The starting design is a 66-residue minibinder set against UDP-4-amino-4,6-dideoxy-N-acetyl-beta-L-altrosamine N-acetyltransferase from Pseudomonadaceae. The structures and every effect on binding described here come from computation, not experiment.

Target sequence: MSAVPAPTFQLRPVTLDDAALLLRWRNAEPVRQCMYNTAEIALPEHQRWLQRELANPASRHLLLERDGAPVGYASLADISERHRRCTWGFNLGDASQPRGTGLRMLALLAEQVFEVLQLEKICSEVLDFNAASLRVHQRLGFVAEGRLRRHIHRPDGVFDVEVLALFAEDWRRLRGPLLAELFDE

Starting binder sequence: KKELGKIRIKMAVYSADNPKLRAVVNEVLKEYRKKGLNGKELRKLLIKRLKENGLSQETISKFETD

Computed backbone of the complex, before any changes:
């Protein structure tokens, strides 16, 4: 066979069996340094947090699998049918992931939000030094809604936060070429 | 053409909360990786397998069109 098919991606729900994996990813550099809270978390504490989150109807926790192997984590929080919006967060599991893995994950998550959940707005907050996250949000068509000055206080400093949003109508208008770039191989 | 990307996105997204659908999608993706199917072939195979595995017509219909 002269060609290898492009990798396949799926989203699946997080379960409690994923707690140790998620914790390992969350505590590893550089992911930990991009979190609002940089303290390392112990496994029992993380397991309790996850148990509460899996029971929370206003949240969803998903893993991205590439060819069946988990490679990234994405979450939706504050899911509001009344206000037609949610907030999202994410991290990749391993720094060795191919270029574009995060963008693929978030494109699929945007499809989940807009086409499956049929919400109208995704909200995101990004620490202002997190250039990689800001670039991915820009590629997805997020627009700025504000800047929260001196919003996060950590032992290593005080940081501003960019407030971003993606709207369903903008996504549907812009997604075609992007999704083709990411998934038509 | 664009059909391959569209069906792959749907497979990735709709299977998240449906374990029965996800199981079928996983098996279809194994065959896709082995054979290198195009978008029309993949859609046809997926719909065939969903029917064989008793998925509801509501679920199947999500994959019958773009």

The binder leans on the target with two helices. The first lays Ile9, Ala12, Val13 and Tyr14 against a helical surface that includes target Leu108, Val116, Leu179 and Phe183. In the following loop, binder Asp17 pairs with target Arg60. The second helix follows the target's N-terminal loop and strand, from Pro5 to Arg12. Each trial mutates the parent, meaning the best design so far, and is compared with it.

## Trial 1: K6H and N26Y

Binder Lys6, in the first helix, only grazes target Asp184, while Asn26, in the second, hydrogen-bonds to target Gln10. Replacing both is predicted to be harmless but no help, and the parent stays. His6 is as peripheral as the lysine was, and Tyr26 merely brushes Gln10. A few first-helix contacts also drop out. The hydrogen bond from position 26 appears dispensable.

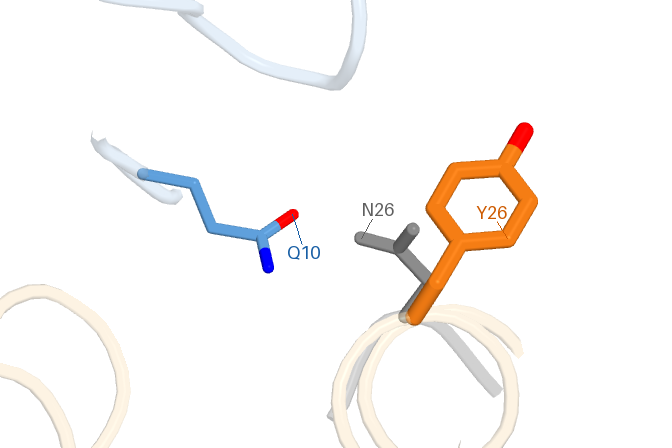
N26Y beside target Gln10, with the old side chain in gray, the new one in orange and the target in blue. Only one of the repeated predictions is pictured each time, with dashes for its possible hydrogen bonds; the text counts only contacts that most of the models share.

## Trial 2: Y14Q and L29V

Tyr14 of the binder rests on target Val116, and Leu29, in the second helix, spans target Thr8 and Gln10. Computed binding goes down, and the pair is dropped. Gln14 hardly reaches Val116, Val29 keeps only Thr8, and binder Tyr32 loses its packing on the target's N-terminal loop. Both mutations remove nonpolar surface, so either could be responsible.

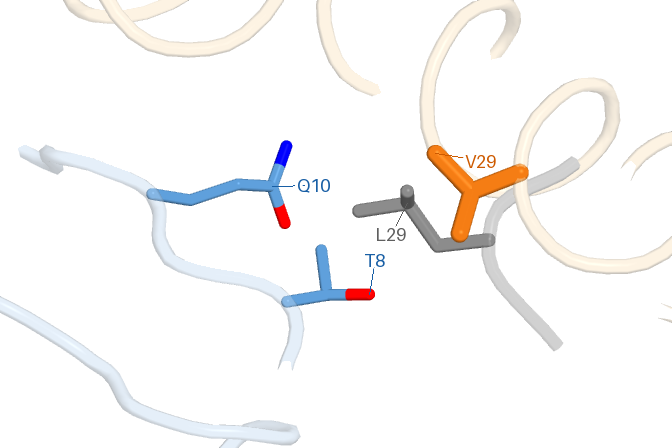
L29V with target Thr8 and Gln10.

## Trial 3: A12S

Binder Ala12 sits against target Leu108 and shares a main-chain hydrogen bond with target Leu11. Adding a single hydroxyl brings a large predicted loss, so alanine stays. Ser12 still touches Leu108, bonds to the Leu11 backbone and even reaches target Gln10, so the contacts alone do not explain the result. Perhaps the hydroxyl gives up water in a greasy site without adequate compensation.

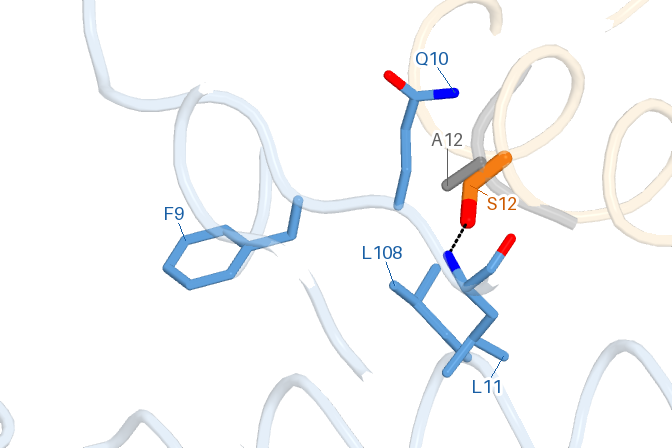
A12S among target Phe9, Gln10, Leu11 and Leu108.

## Trial 4: K2Y, V13A and N26H

In the parent, Lys2 skims target Asp184, Val13 nestles among target Leu108, Glu111 and Gln112, and Asn26 bonds to target Gln10. Predicted affinity falls sharply, and none of the three is kept. Tyr2 finds target Ala180, but Ala13 retains only Glu111, and neither His26 nor binder Ser15 now bonds to Gln10. Since losing the Asn26 bond is tolerated in trial 1, the trimmed valine is a reasonable suspect, though it is not tested alone.

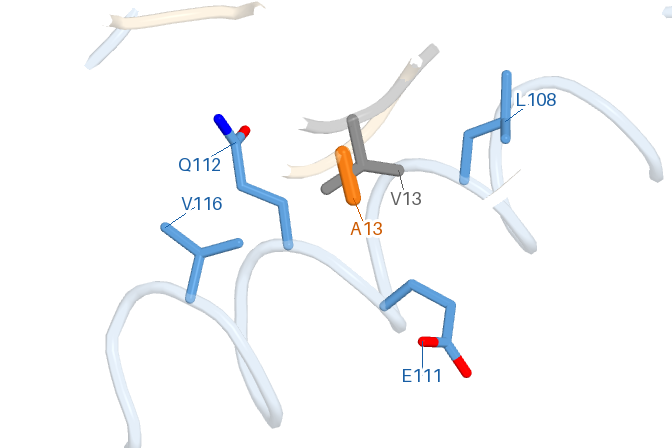
V13A with target Leu108, Glu111, Gln112 and Val116.

## Trial 5: K2R

Lys2, at the start of the binder's first helix, makes only glancing contact with target Asp184. With arginine there, computed binding goes up, and this variant becomes the parent. Arg2 forms a salt bridge with Asp184 and lies against target Ala180. Its longer reach and broad guanidinium group probably allow both, outweighing the lost hydrogen bond between the binder's Gly5 backbone and Asp184.

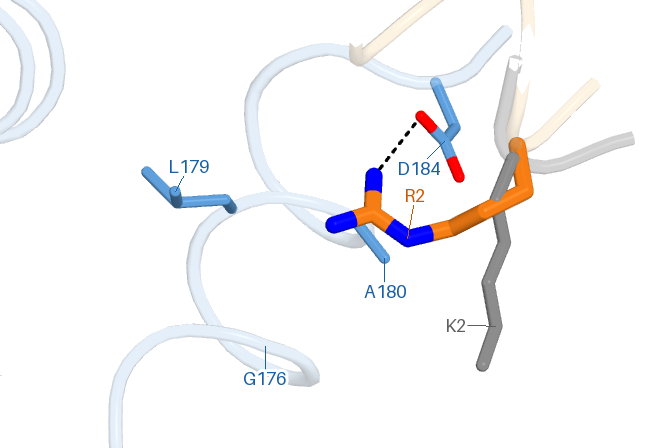
K2R near target Gly176, Leu179, Ala180 and Asp184.

## Trial 6: A12W and D17F

Binder Ala12 contacts target Leu108 and Leu11, while Asp17 has its salt bridge to target Arg60 and, in this parent, a hydrogen bond to target Gln112. The two aromatics give a predicted gain and are carried forward. Trp12 spreads over target Thr8, Phe9, Gln10, Leu108 and Phe183 and bonds to the Phe9 backbone. Phe17 covers target Pro13, Arg60 and Leu62. Binder Leu29 loses its packing, but the added nonpolar burial likely more than compensates. How the gain divides between the two mutations is unresolved.

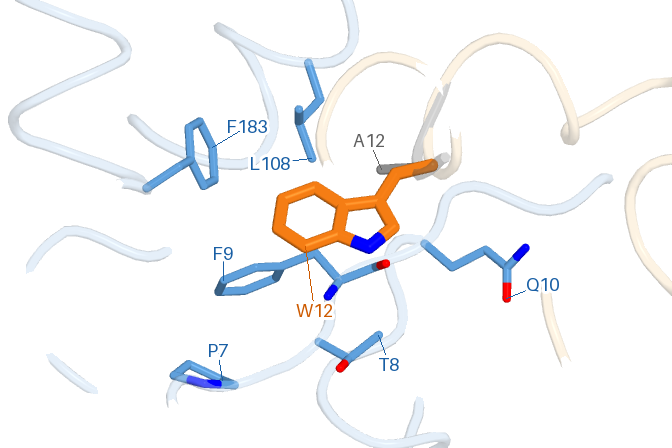
A12W with target Pro7, Thr8, Phe9, Gln10, Leu108 and Phe183.

## Trial 7: G5K and A16M

Two small residues of the binder's first helix grow: Gly5, lying just within reach of target Asp184, and Ala16, which sits on target Leu11. The combination is predicted to be very harmful and is discarded. No reliable bound arrangement emerges, so there are no new contacts to read. One or both long side chains may lack room where the helix approaches the target.

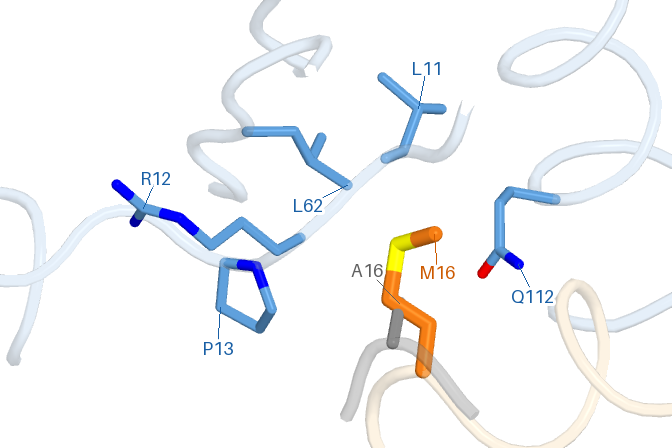
A16M with target Leu11, Arg12, Pro13, Leu62 and Gln112.

## Trial 8: R2K

Binder Arg2, which lies along target Ala180 and pairs with target Asp184, returns to lysine. Predicted affinity falls, and the parent keeps its arginine. Lys2 makes neither the salt bridge nor the Ala180 contact, and binder Arg33 loses its hold on target Pro5 and Ala6. This mirrors trial 5 and suggests that positive charge alone is insufficient without arginine's shape and reach.

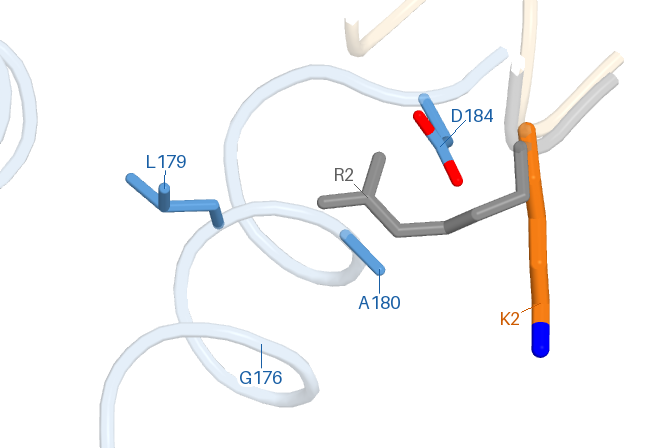
R2K near target Gly176, Leu179, Ala180 and Asp184.

## Trial 9: Y14D and F17Q

Polar side chains replace two binder rings, Tyr14 on target Val116 and Phe17 on target Pro13, Arg60 and Leu62. The result is a large predicted loss, leaving the parent unchanged. The binder can no longer be placed with confidence. Stripping two neighbouring hydrophobic contacts is a plausible cause, and Asp14 might also be repelled by target Glu115.

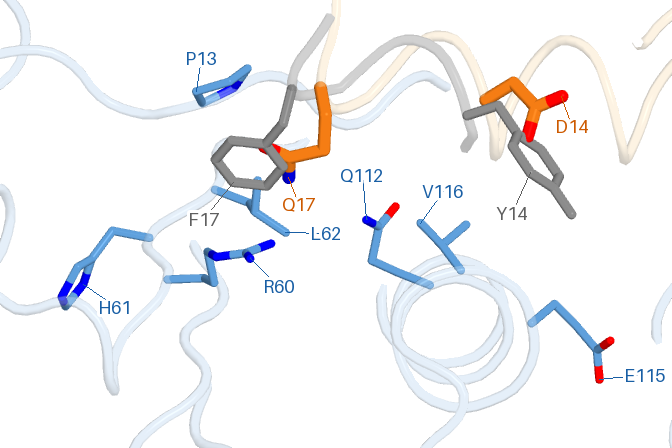
F17Q and Y14D with target residues including Pro13, Arg60, Leu62, Glu115 and Val116.

## Trial 10: R8V and Y32R

Arg8, in the binder's first helix, bonds to the backbone of target Pro7 and pairs with target Glu185, which also takes a hydrogen bond from binder Tyr32. Computed binding goes down steeply, and both mutations are set aside. Neither Val8 nor Arg32 keeps a stable contact, and binder Arg2 comes away from target Ala180 and Asp184. The binder seems to lose its grip where the target's two ends meet, though either mutation could be the main cause.

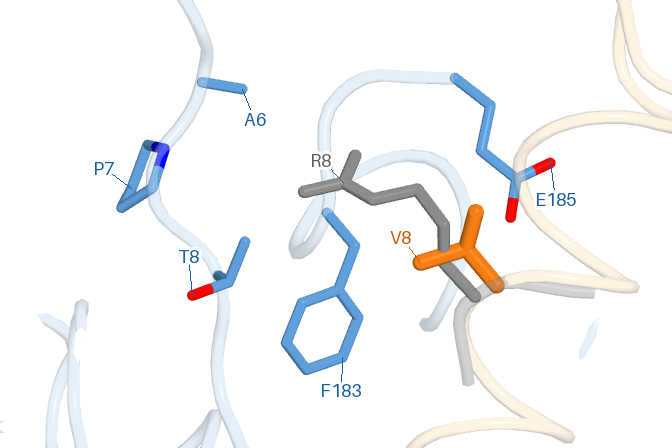
R8V with target Ala6, Pro7, Thr8, Phe183 and Glu185.

## Trial 11: I9Y, Y14W and S15N

Along the binder's first helix, Ile9 fits against target Leu108, Leu179 and Phe183, Tyr14 covers target Val116, and Ser15 bonds to target Gln10. Predicted affinity falls a long way, so the parent stands. The new contacts give little warning: Tyr9 bonds to target Glu111, Trp14 adds target Glu115, and Asn15 still bonds to Gln10. However, position 9 loses Phe183 and binder Ala16 leaves target Leu11, so the extra bulk may unseat the helix.

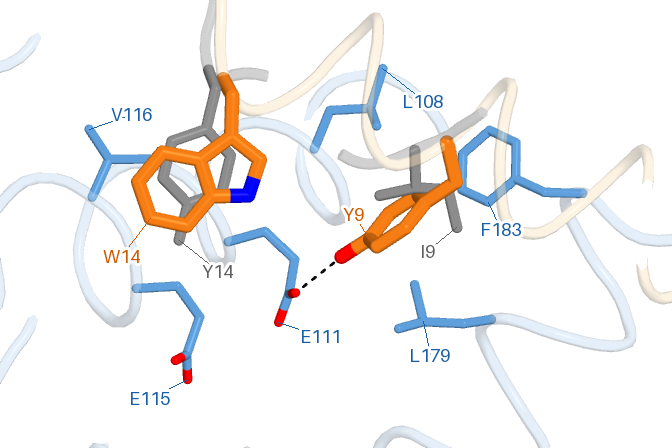
I9Y and Y14W with target Leu108, Glu111, Glu115, Val116, Leu179 and Phe183.

## Trial 12: K1S, W12A and L29Y

Binder Lys1 brushes target Asp184, Trp12 stretches from target Thr8, Phe9 and Gln10 to Leu108 and Phe183, and Leu29 now scarcely meets target Thr8. Together the mutations are predicted to be helpful, and all three enter the parent. Tyr29 lies on Thr8 and Phe9 and takes over the hydrogen bond to the Phe9 backbone. Ala12 recovers its main-chain bond with target Leu11, while Ser1 stays peripheral. Tyrosine may be doing from the second helix much of what tryptophan did from the first.

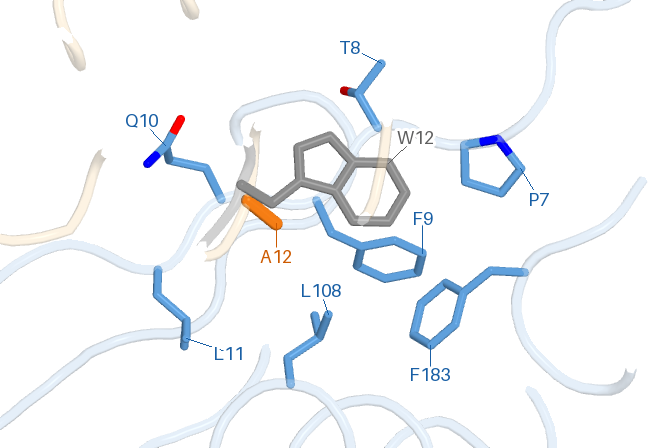
W12A with target Pro7 through Leu11, Leu108 and Phe183.

## Trial 13: Y29Q

Glutamine replaces binder Tyr29, which covers target Thr8 and Phe9 and bonds to the latter's backbone. Computed binding goes down, and tyrosine is retained. Gln29 hydrogen-bonds to target Thr8 and Gln10 but misses Phe9, and binder Ala12 loses its contacts with target Phe9 and Leu11. This single mutation supports a role for the tyrosine, whose ring and backbone bond apparently outweigh the substitute polar contacts.

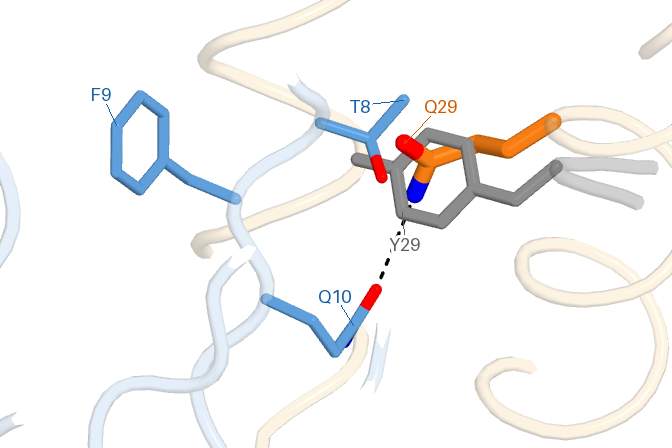
Y29Q with target Thr8, Phe9 and Gln10.

## Trial 14: Y14F and A16V

Binder Tyr14, on target Val116, sheds its hydroxyl, and Ala16, on target Leu11, gains two methyl groups. This is a predicted loss, and neither is adopted. Phe14 keeps Val116, and Val16 adds target Pro13 and Gln112, yet binder Ala12 again loses Phe9 and its bond to Leu11 on the target. Valine may prop the helix off the strand, which would fit trial 7, but a role for the missing hydroxyl cannot be excluded.

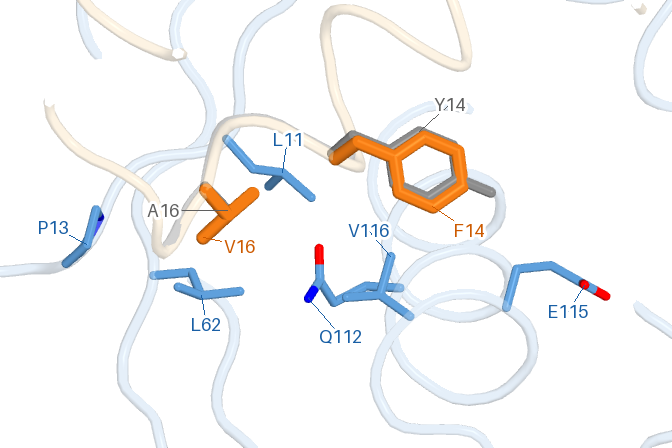
A16V and Y14F with target Leu11, Pro13, Leu62, Gln112, Glu115 and Val116.

## Trial 15: R22N and Y32W

In the binder's second helix, Arg22 lies across target Gln10, Arg12 and Pro13, while Tyr32 contacts target Pro5 and Thr8 and bonds to the Ala6 backbone. The pair is predicted to be harmful and is not kept. Asn22 only just reaches Gln10. Trp32 touches Ala6 and Thr8 without the hydrogen bond, binder Arg33 rearranges its contacts, and binder Tyr29 stops packing against target Phe9. Lost reach at position 22 and added bulk at 32 could both contribute.

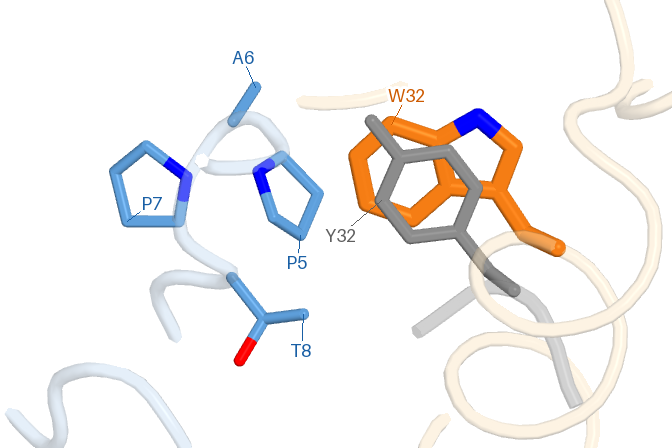
Y32W with target Pro5, Ala6, Pro7 and Thr8.

## What the predictions favor

The best design overall is the one from trial 12: SRELGKIRIKMAVYSAFNPKLRAVVNEVYKEYRKKGLNGKELRKLLIKRLKENGLSQETISKFETD

It differs from the start by K1S, K2R, D17F and L29Y. Its computed binding is far better, and its interface is modelled with confidence.

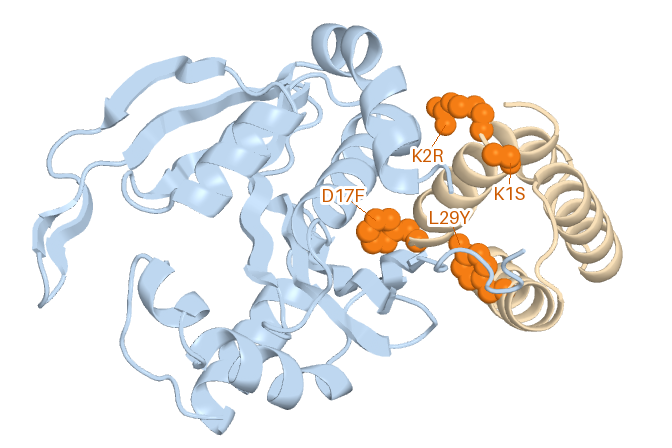
The whole final complex, with the target in pale blue, the binder in pale orange and the side chains that differ from the start as orange spheres.

On the binder's first helix, the predictions favor branched hydrophobic residues, Ile9 and Val13, around target Leu108, with Tyr14 over target Val116. Small residues at binder positions 5 and 16 seem to let the helix sit close. Alanine suits position 12, although tryptophan is accommodated alongside Leu29. In the binder's loop, the preferred designs carry Phe17 over target Pro13, Arg60 and Leu62. Most of these preferences rest on combined mutations and remain tentative.

The clearest preferences, from single mutations, are for arginine over lysine at binder position 2, facing target Asp184, for alanine over serine at 12, and for tyrosine over glutamine at 29, facing target Phe9. Binder Arg8, Arg22 and Tyr32 also appear worth keeping for their hold along the target's N-terminal segment. The predictions argue against making the hydrophobic contacts polar, shortening the interface arginines or enlarging positions 9 and 16, since extra contacts can accompany weaker computed binding when existing ones slip.